Researcher: The target is the Na+-translocating membrane potential-generating system MpsC domain-containing protein from bacteria: MEKTRGQLEAQISDAVIRFEKEYMGRGPLETKTYILDDLVVVRLKGVLTRAECQLAESTDAYNGRDLIKRMRHALLEKGRPMLDAIIHDILGTRVKSLHTDLSTITGERIIIFSLESRPEALPE

The starting antibody Fv, numbered sequentially along each chain, is: VH: QVQLQESGPGLVKPSETLSLTCTVSGFSLRDYFLHWVRQAPGKGLEWLGVINHEGFSLYNTPFTSRLTISVDTSKNQFSLKLSSVTAADTAVYYCARGSYLYPDHWGQGTLVTVSS VL: EIVLTQSPDFQSVTPKEKVTITCRASQSGIIWLHWYQQKPDQSPKLLIKHISDLLSGIPSRFSGSGSGTDFTLTINSLEAEDAATYYCQQFFIITSTFGQGTKLEIK

Folding the sequences together gives this model.
């Protein structure tokens, strides 16, 4: 049975939520996924822990925010084989590259998967 | 044709290290993960861990201190080492190809007995 | 850790009967559940992936369903060759677990 774009997007969101909970230790408050031809954009809200929020608000907030960003970058890079494999399993298309950034002010993360080709599973 | 073949000693002494090799063919290592699963005689399946062609690996929690899974892509070989074995480690050991989430093609398995 | 509990452990069955095997998870949040068949002295064989997706070459009498914590494998009209042990399996990003198995034997 063929899946709709929305069903594929929901599967990716669910998988990323599980990745955040199980691997990063904290699930996001909200997740939204968009499949745009050969790009997959995942927007996560509420990814900072209470401790990270306090660190970002400390007297030396520049150093605190930088530490949070570096830590989260390193964790995501270590976990990339899991995320790439999950995207490949859902869409049938290999991930070419992954791009991400985190706002320590809003607690929002954006993850962009650049795919090797437009997924054949994607309806049109 | 997808093929997976487990090999290694059938008998291992307690406290020693169990070592197995899985030789694979018929698929691109870059597209799949290799799982190790075992089955004690008369018992169910127990997932041990998974690895990809780059050496990224995950282990089932009870085995994290004793289990090492590795890959040699030049030989199309995956390896399993389980240290400090006991009689409880007696089982048929399977290697299986699949996605990260599930094995889909299994080797025929090899029995390893842990006995003095 | 998610524990998968299958029911029944064992069932003696008659050909052409409808057979239902259940797999219950100890907690919710399972995205995907898979089913395997293992005949005596053979390796497991994947029947169904992602709850309900039948693998190529698997007879249409096999079907899977479920959500939440409760999942079901159904064999609509049992054939003698379906005598085997059946396992459910889930993956929870970091680890994978199997159910304890359900053995079907022909009467």
């Amino acid at each position: 049975m063929e899946k709709t774009r929305g069903q594929l997007e929901a599967q990716i969101s669910d998988a990323v939520i599980r990745f955040e909970k199980e691997y990063m230790g904290r699930g996001p408050l909200e997740t939204k996924t968009y499949i745009l031809d050969d790009l997959v954009v995942v927007r996560l809200k509420g990814v900072l822990t209470r401790a990270e929020c306090q660190l970002a608000e400390s007297t030396d907030a520049y150093n605190g925010r930088d530490l949070i960003k570096r830590m989260r970058h390193a964790l995501l890079e270590k976990g990339r084989p899991m995320l790439d494999a999950i995207i490949h399993d859902i869409l049938g298309t290999r991930v070419k590259s992954l791009h991400t950034d985190l706002s320590t002010i809003t607690g929002e993360r954006i993850i962009i998967f650049s795919l090797e080709s437009r997924p054949e599973a994607l309806p049109e | 044709q997808v093929q997976l073949q487990e090999s290694g000693p059938g008998l291992v002494k307690p406290s020693e290290t169990l070592s197995l090799t899985c030789t694979v063919s018929g698929f691109s290592l870059r597209d799949y993960f290799l799982h190790w699963v075992r089955q004690a005689p008369g018992k169910g399946l127990e997932w041990l861990g998974v690895i990809n062609h780059e050496g990224f690996s995950l282990y089932n929690t009870p085995f994290t201190s004793r289990l090492t899974i590795s890959v040699d892509t030049s030989k199309n070989q995956f390896s399993l080492k389980l240290s400090s074995v006991t009689a409880a480690d007696t089982a048929v050991y399977y290697c299986a190809r699949g996605s990260y989430l599930y094995p889909d093609h299994w080797g025929q398995g090899t029995l390893v007995t842990v006995s003095s | 850790e998610i524990v998968l509990t299958q029911s029944p452990d064992f069932q003696s069955v008659t050909p052409k009967e409808k057979v239902t095997i259940t797999c219950r998870a100890s907690q919710s949040g399972i995205i995907w559940l898979h089913w395997y068949q293992q005949k005596p002295d053979q390796s497991p064989k994947l029947l169904i992936k992602h709850i309900s997706d039948l693998l190529s070459g698997i007879p249409s009498r096999f079907s899977g369903s479920g959500s939440g914590t409760d999942f079901t494998l159904t064999i609509n009209s049992l054939e003698a060759e379906d005598a085997a042990t059946y396992y459910c399996q889930q993956f929870f990003i970091i680890t994978s677990t199997f159910g304890q198995g359900t053995k079907l034997e022909i009467k």

Modeller: All structures and binding outcomes here are computed predictions, and none is measured in an assay.

Researcher: Summarise the binding consequence of the heavy-chain change H:F56I.

Modeller: Greatly reduced predicted binding. In CDR-H2, H:F56 rests against the target's P81 and M82, whereas isoleucine reaches only P81. Two light-chain contacts with the target's R18 also disappear. The broad aromatic ring probably covers this nonpolar patch better than a smaller, branched side chain.

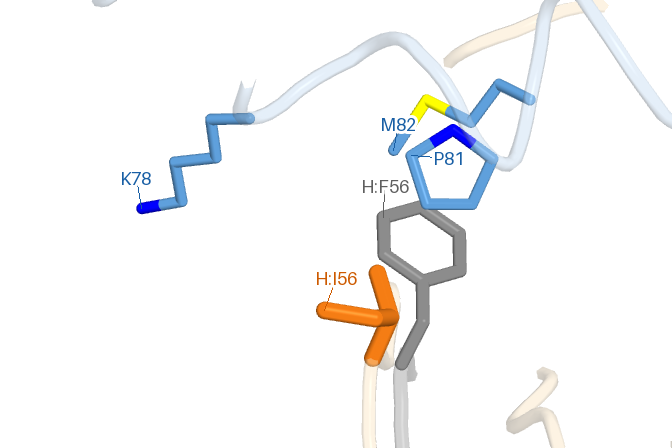
H:F56I beside target K78, P81 and M82, with the old side chain gray, the new one orange and target residues blue. Only one of the repeated predictions is pictured each time, with dashes for its possible hydrogen bonds; the description keeps to bonds found in a majority of the models.

Researcher: True or false: with H:F56Q + L:I30W, the antibody no longer binds as well as the parent sequence.

Modeller: True, it is predicted to bind far less well. No reliable pose emerges, so the new contacts are unknown. Losing the H:F56 ring may hurt again, as may adding bulk in CDR-L1, where L:I30 only grazes target R18. The starting design remains the parent sequence.

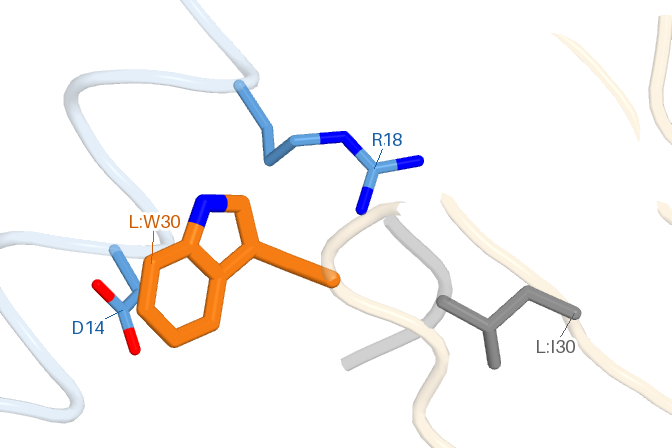
L:I30W near target D14 and R18, with the variant laid onto the parent's pose.

Researcher: Is the H:Y100A variant going to bind the target worse?

Modeller: No, about equally in the prediction, and the change is not kept. H:Y100 in CDR-H3 lies against target M82 and A85, and alanine still reaches M82. This ring appears dispensable.

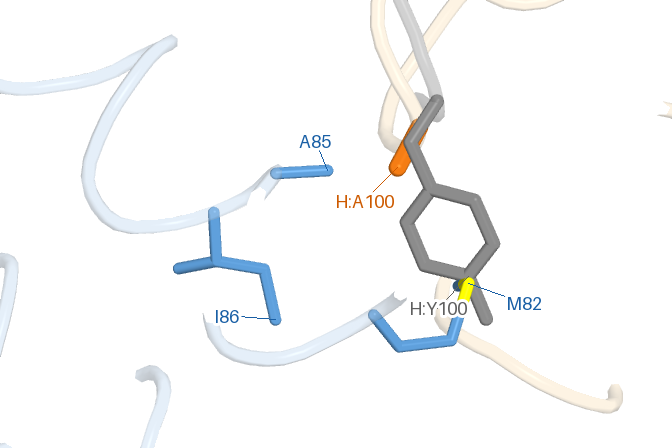
H:Y100A with target M82, A85 and I86.

Researcher: Summarise what L:F92N does to binding.

Modeller: Enhanced binding is predicted, so this becomes the parent sequence. L:F92 in CDR-L3 touches target R18 and E22. Asparagine keeps only E22, while L:W32 gains contact with target A15. A small polar side chain may suit these charged neighbours better than a hydrophobic ring.

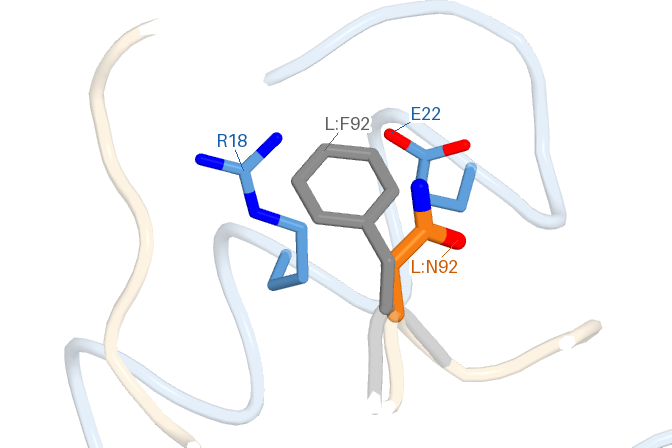
L:F92N with target R18 and E22.

Researcher: True or false: with H:L101F, binding falls short of the parent sequence.

Modeller: False; it is predicted to bind better, and the change is carried forward. In CDR-H3, H:L101 hardly reaches target I86 and D89, but phenylalanine settles against both. L:I93 also gains target I86, although a few other light-chain contacts go. The larger side chain seems to fill space that leucine leaves open.

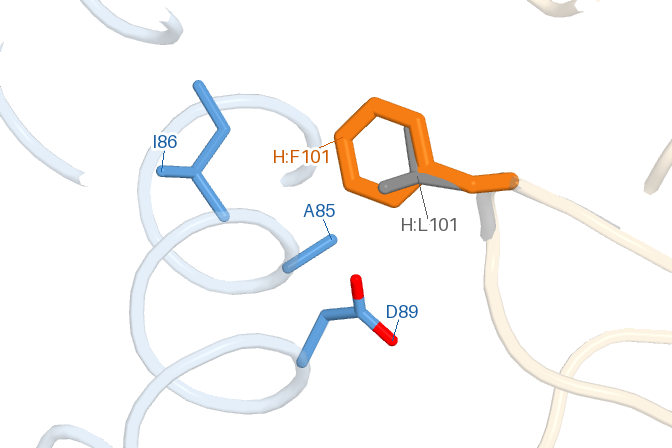
H:L101F with target A85, I86 and D89.

Researcher: Is L:I31Q going to bind worse?

Modeller: No, predicted binding is about the same, so isoleucine stays. Glutamine preserves this CDR-L1 position's packing against target A15 and R18 and adds hydrogen bonds to the backbone of target Q11 and A15. Losses elsewhere may offset that gain, including H:F33 against target A85 and a salt bridge from L:D53 to target K3.

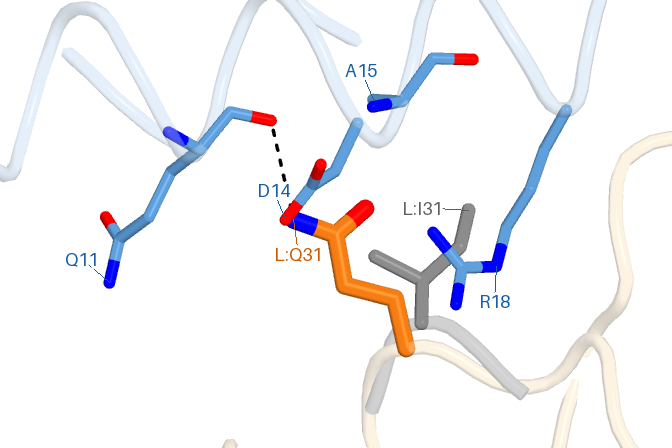
L:I31Q with target Q11, D14, A15 and R18.

Researcher: What is the binding consequence of L:I94Y?

Modeller: Reduced predicted binding, so the parent sequence stands. L:I94 in CDR-L3 sits against target E22, while tyrosine only brushes E22 and Y23. Other contacts rearrange, and H:F56 loses target M82. The bulkier ring presumably fits this spot poorly.

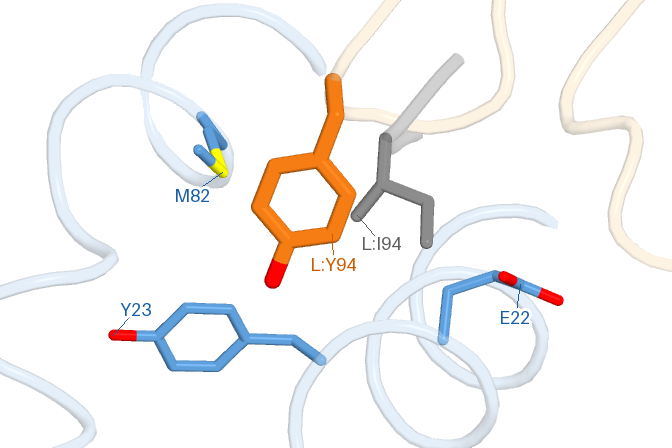
L:I94Y with target E22, Y23 and M82.

Researcher: True or false: with L:I93L, the antibody no longer binds as well.

Modeller: True, it is expected to bind less well, and isoleucine is retained. Both side chains touch target R18, F19 and I86 from CDR-L3, so the contacts do not explain the drop. The position of the side chain's branch may matter.

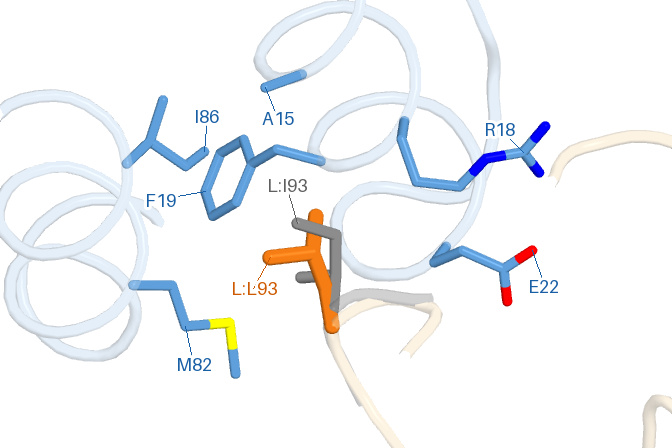
L:I93L with target A15, R18, F19, E22, M82 and I86.

Researcher: Is H:Y100L + L:I30G going to bind the target worse?

Modeller: No, better according to the prediction, and both changes enter the parent sequence. H:L100 keeps tyrosine's contacts with target M82 and A85. L:I30 has no stable contact, and glycine only skims target D14 and R18. Elsewhere, H:D31 adds packing and a backbone hydrogen bond with target R94, and H:F56 reaches target Y23, while L:I31 loses target A15 and R18. Less bulk may let the antibody seat differently, but neither change can be credited alone.

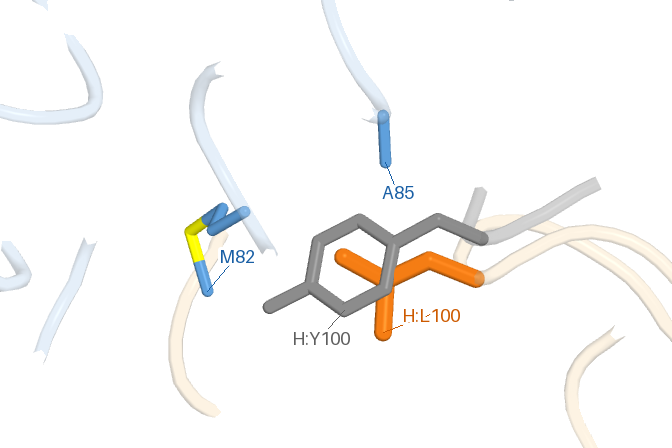
H:Y100L with target M82 and A85.

Researcher: Summarise the effect of L:G30R on binding.

Modeller: Reduced binding is predicted, so glycine stays. Where glycine makes little contact, arginine forms a salt bridge with target D14, packs against D14 and I17, and has a backbone hydrogen bond with R18. However, H:D31 loses its packing and backbone hydrogen bond with target R94, and H:F56 loses target Y23. The local gain seems to come at the expense of the heavy chain's fit.

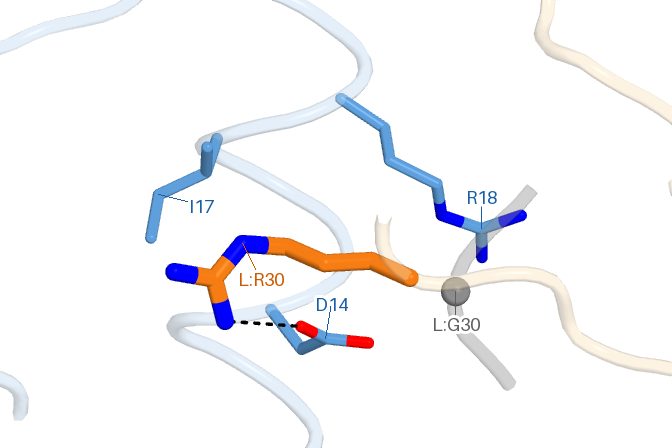
L:G30R with target D14, I17 and R18, the parent laid onto the new pose.

Researcher: True or false: L:G30M binds less well than the parent sequence.

Modeller: True, modelled binding is weaker, and glycine again stays. Methionine merely grazes target R18, and the same heavy-chain contacts with target R94 and Y23 vanish. As with arginine, H:R30 ends up near the like-charged target R94. Since a charged and a nonpolar side chain share these effects, size is the likelier cause.

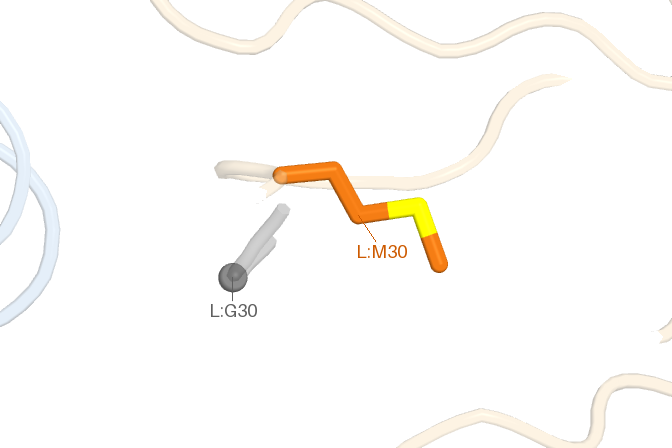
L:G30M, the parent laid onto the new pose, with no target residue close enough to draw.

Researcher: Is H:E54V going to bind worse?

Modeller: No, about equally by prediction, and it is not adopted. H:E54 in CDR-H2 scarcely meets target P81, and valine makes no lasting contact. This peripheral position appears to contribute little with either side chain.

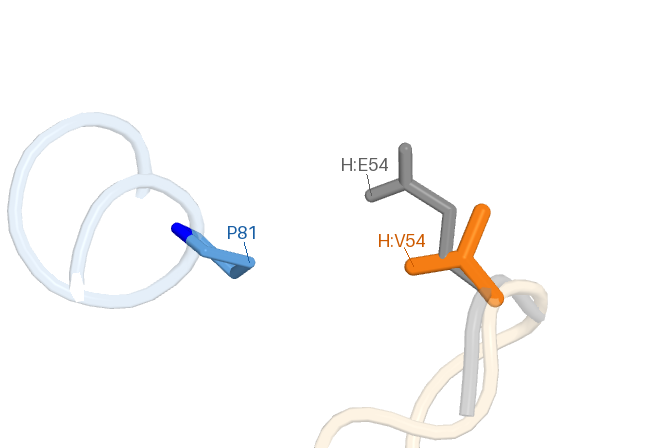
H:E54V with target P81.

Researcher: Summarise the binding consequence of H:F56E + L:I93E.

Modeller: Greatly reduced predicted binding, so neither change is kept. H:F56 covers target Y23, P81 and M82, whereas glutamate just brushes P81. L:I93 spans target R18, F19, E22, Y23 and M82, but its replacement keeps only E22, bringing two negative charges together. Lost hydrophobic packing and repulsion probably both contribute, though the two changes cannot be separated.

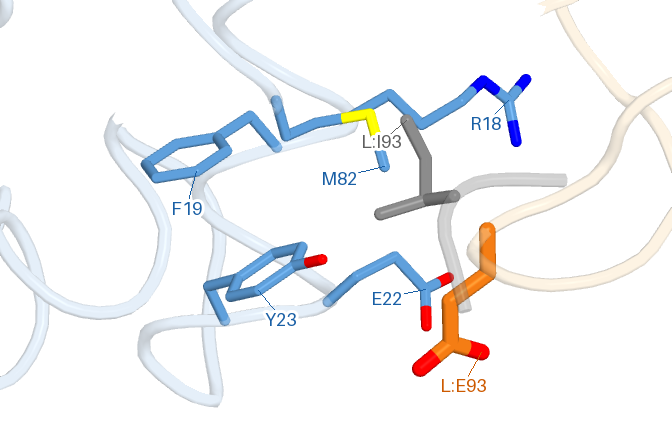
L:I93E with target R18, F19, E22, Y23 and M82.

Researcher: True or false: with H:L34W, the antibody no longer binds as well.

Modeller: False; it is predicted to bind about as well, and the parent sequence is unchanged. Neither side chain at this CDR-H1 position makes steady contact with the target. H:D31 loses its packing and salt bridge with target R94 at no evident cost, which suggests those contacts are not essential.

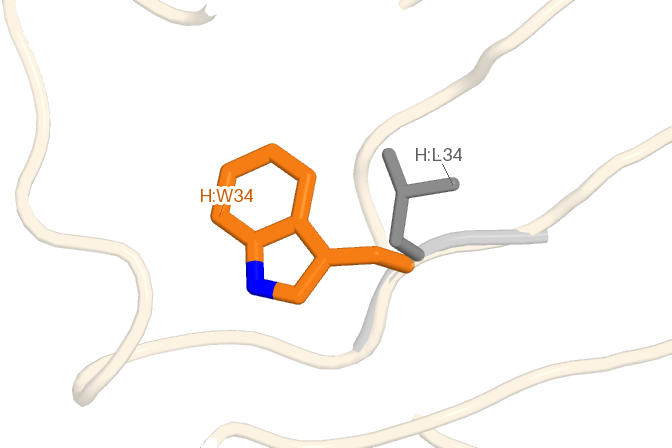
H:L34W, with no target residue close enough to draw.

Researcher: Which design is best overall?

Modeller: The one carrying H:Y100L + H:L101F + L:I30G + L:F92N, predicted to bind far better than the start and with a confidently modelled interface: VH: QVQLQESGPGLVKPSETLSLTCTVSGFSLRDYFLHWVRQAPGKGLEWLGVINHEGFSLYNTPFTSRLTISVDTSKNQFSLKLSSVTAADTAVYYCARGSLFYPDHWGQGTLVTVSS VL: EIVLTQSPDFQSVTPKEKVTITCRASQSGGIWLHWYQQKPDQSPKLLIKHISDLLSGIPSRFSGSGSGTDFTLTINSLEAEDAATYYCQQFNIITSTFGQGTKLEIK

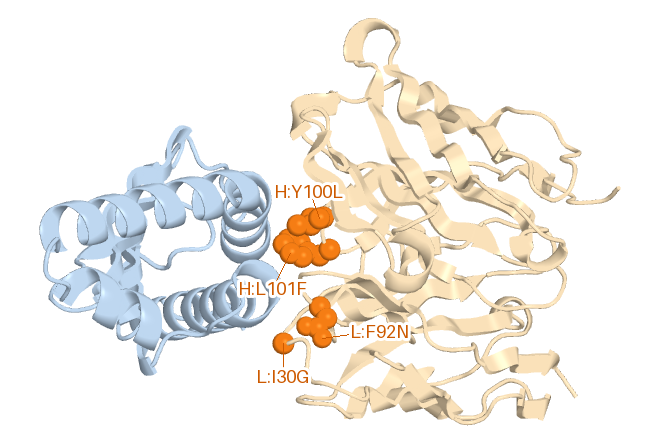
The whole final complex, target pale blue and antibody pale orange, with side chains that differ from the start as orange spheres.

Researcher: What does this target want from a binder?

Modeller: The predictions favor hydrophobic side chains fitted to its helical surface. That means aromatic rings at H:56, over target Y23, P81 and M82, and at H:101, over target A85, I86 and D89. It also means isoleucines at L:93 and L:94 around target E22 and Y23, with L:93 extending to R18, F19 and M82. H:100 touches target M82 but needs no ring.

Polar contacts accompany this core: H:D31 with target R94, L:W32 and L:H50 with target D89, and L:S28 with target R18, though no variant changes these residues directly. Near the target's charged D14, R18 and E22, the predictions favor asparagine over phenylalanine at L:92 and glycine over long side chains at L:30. They argue against giving up the H:56 ring, placing tyrosine at L:94, or replacing L:I93, even with leucine. An added salt bridge or hydrogen bond brings no predicted benefit in these variants when packing elsewhere is lost with it.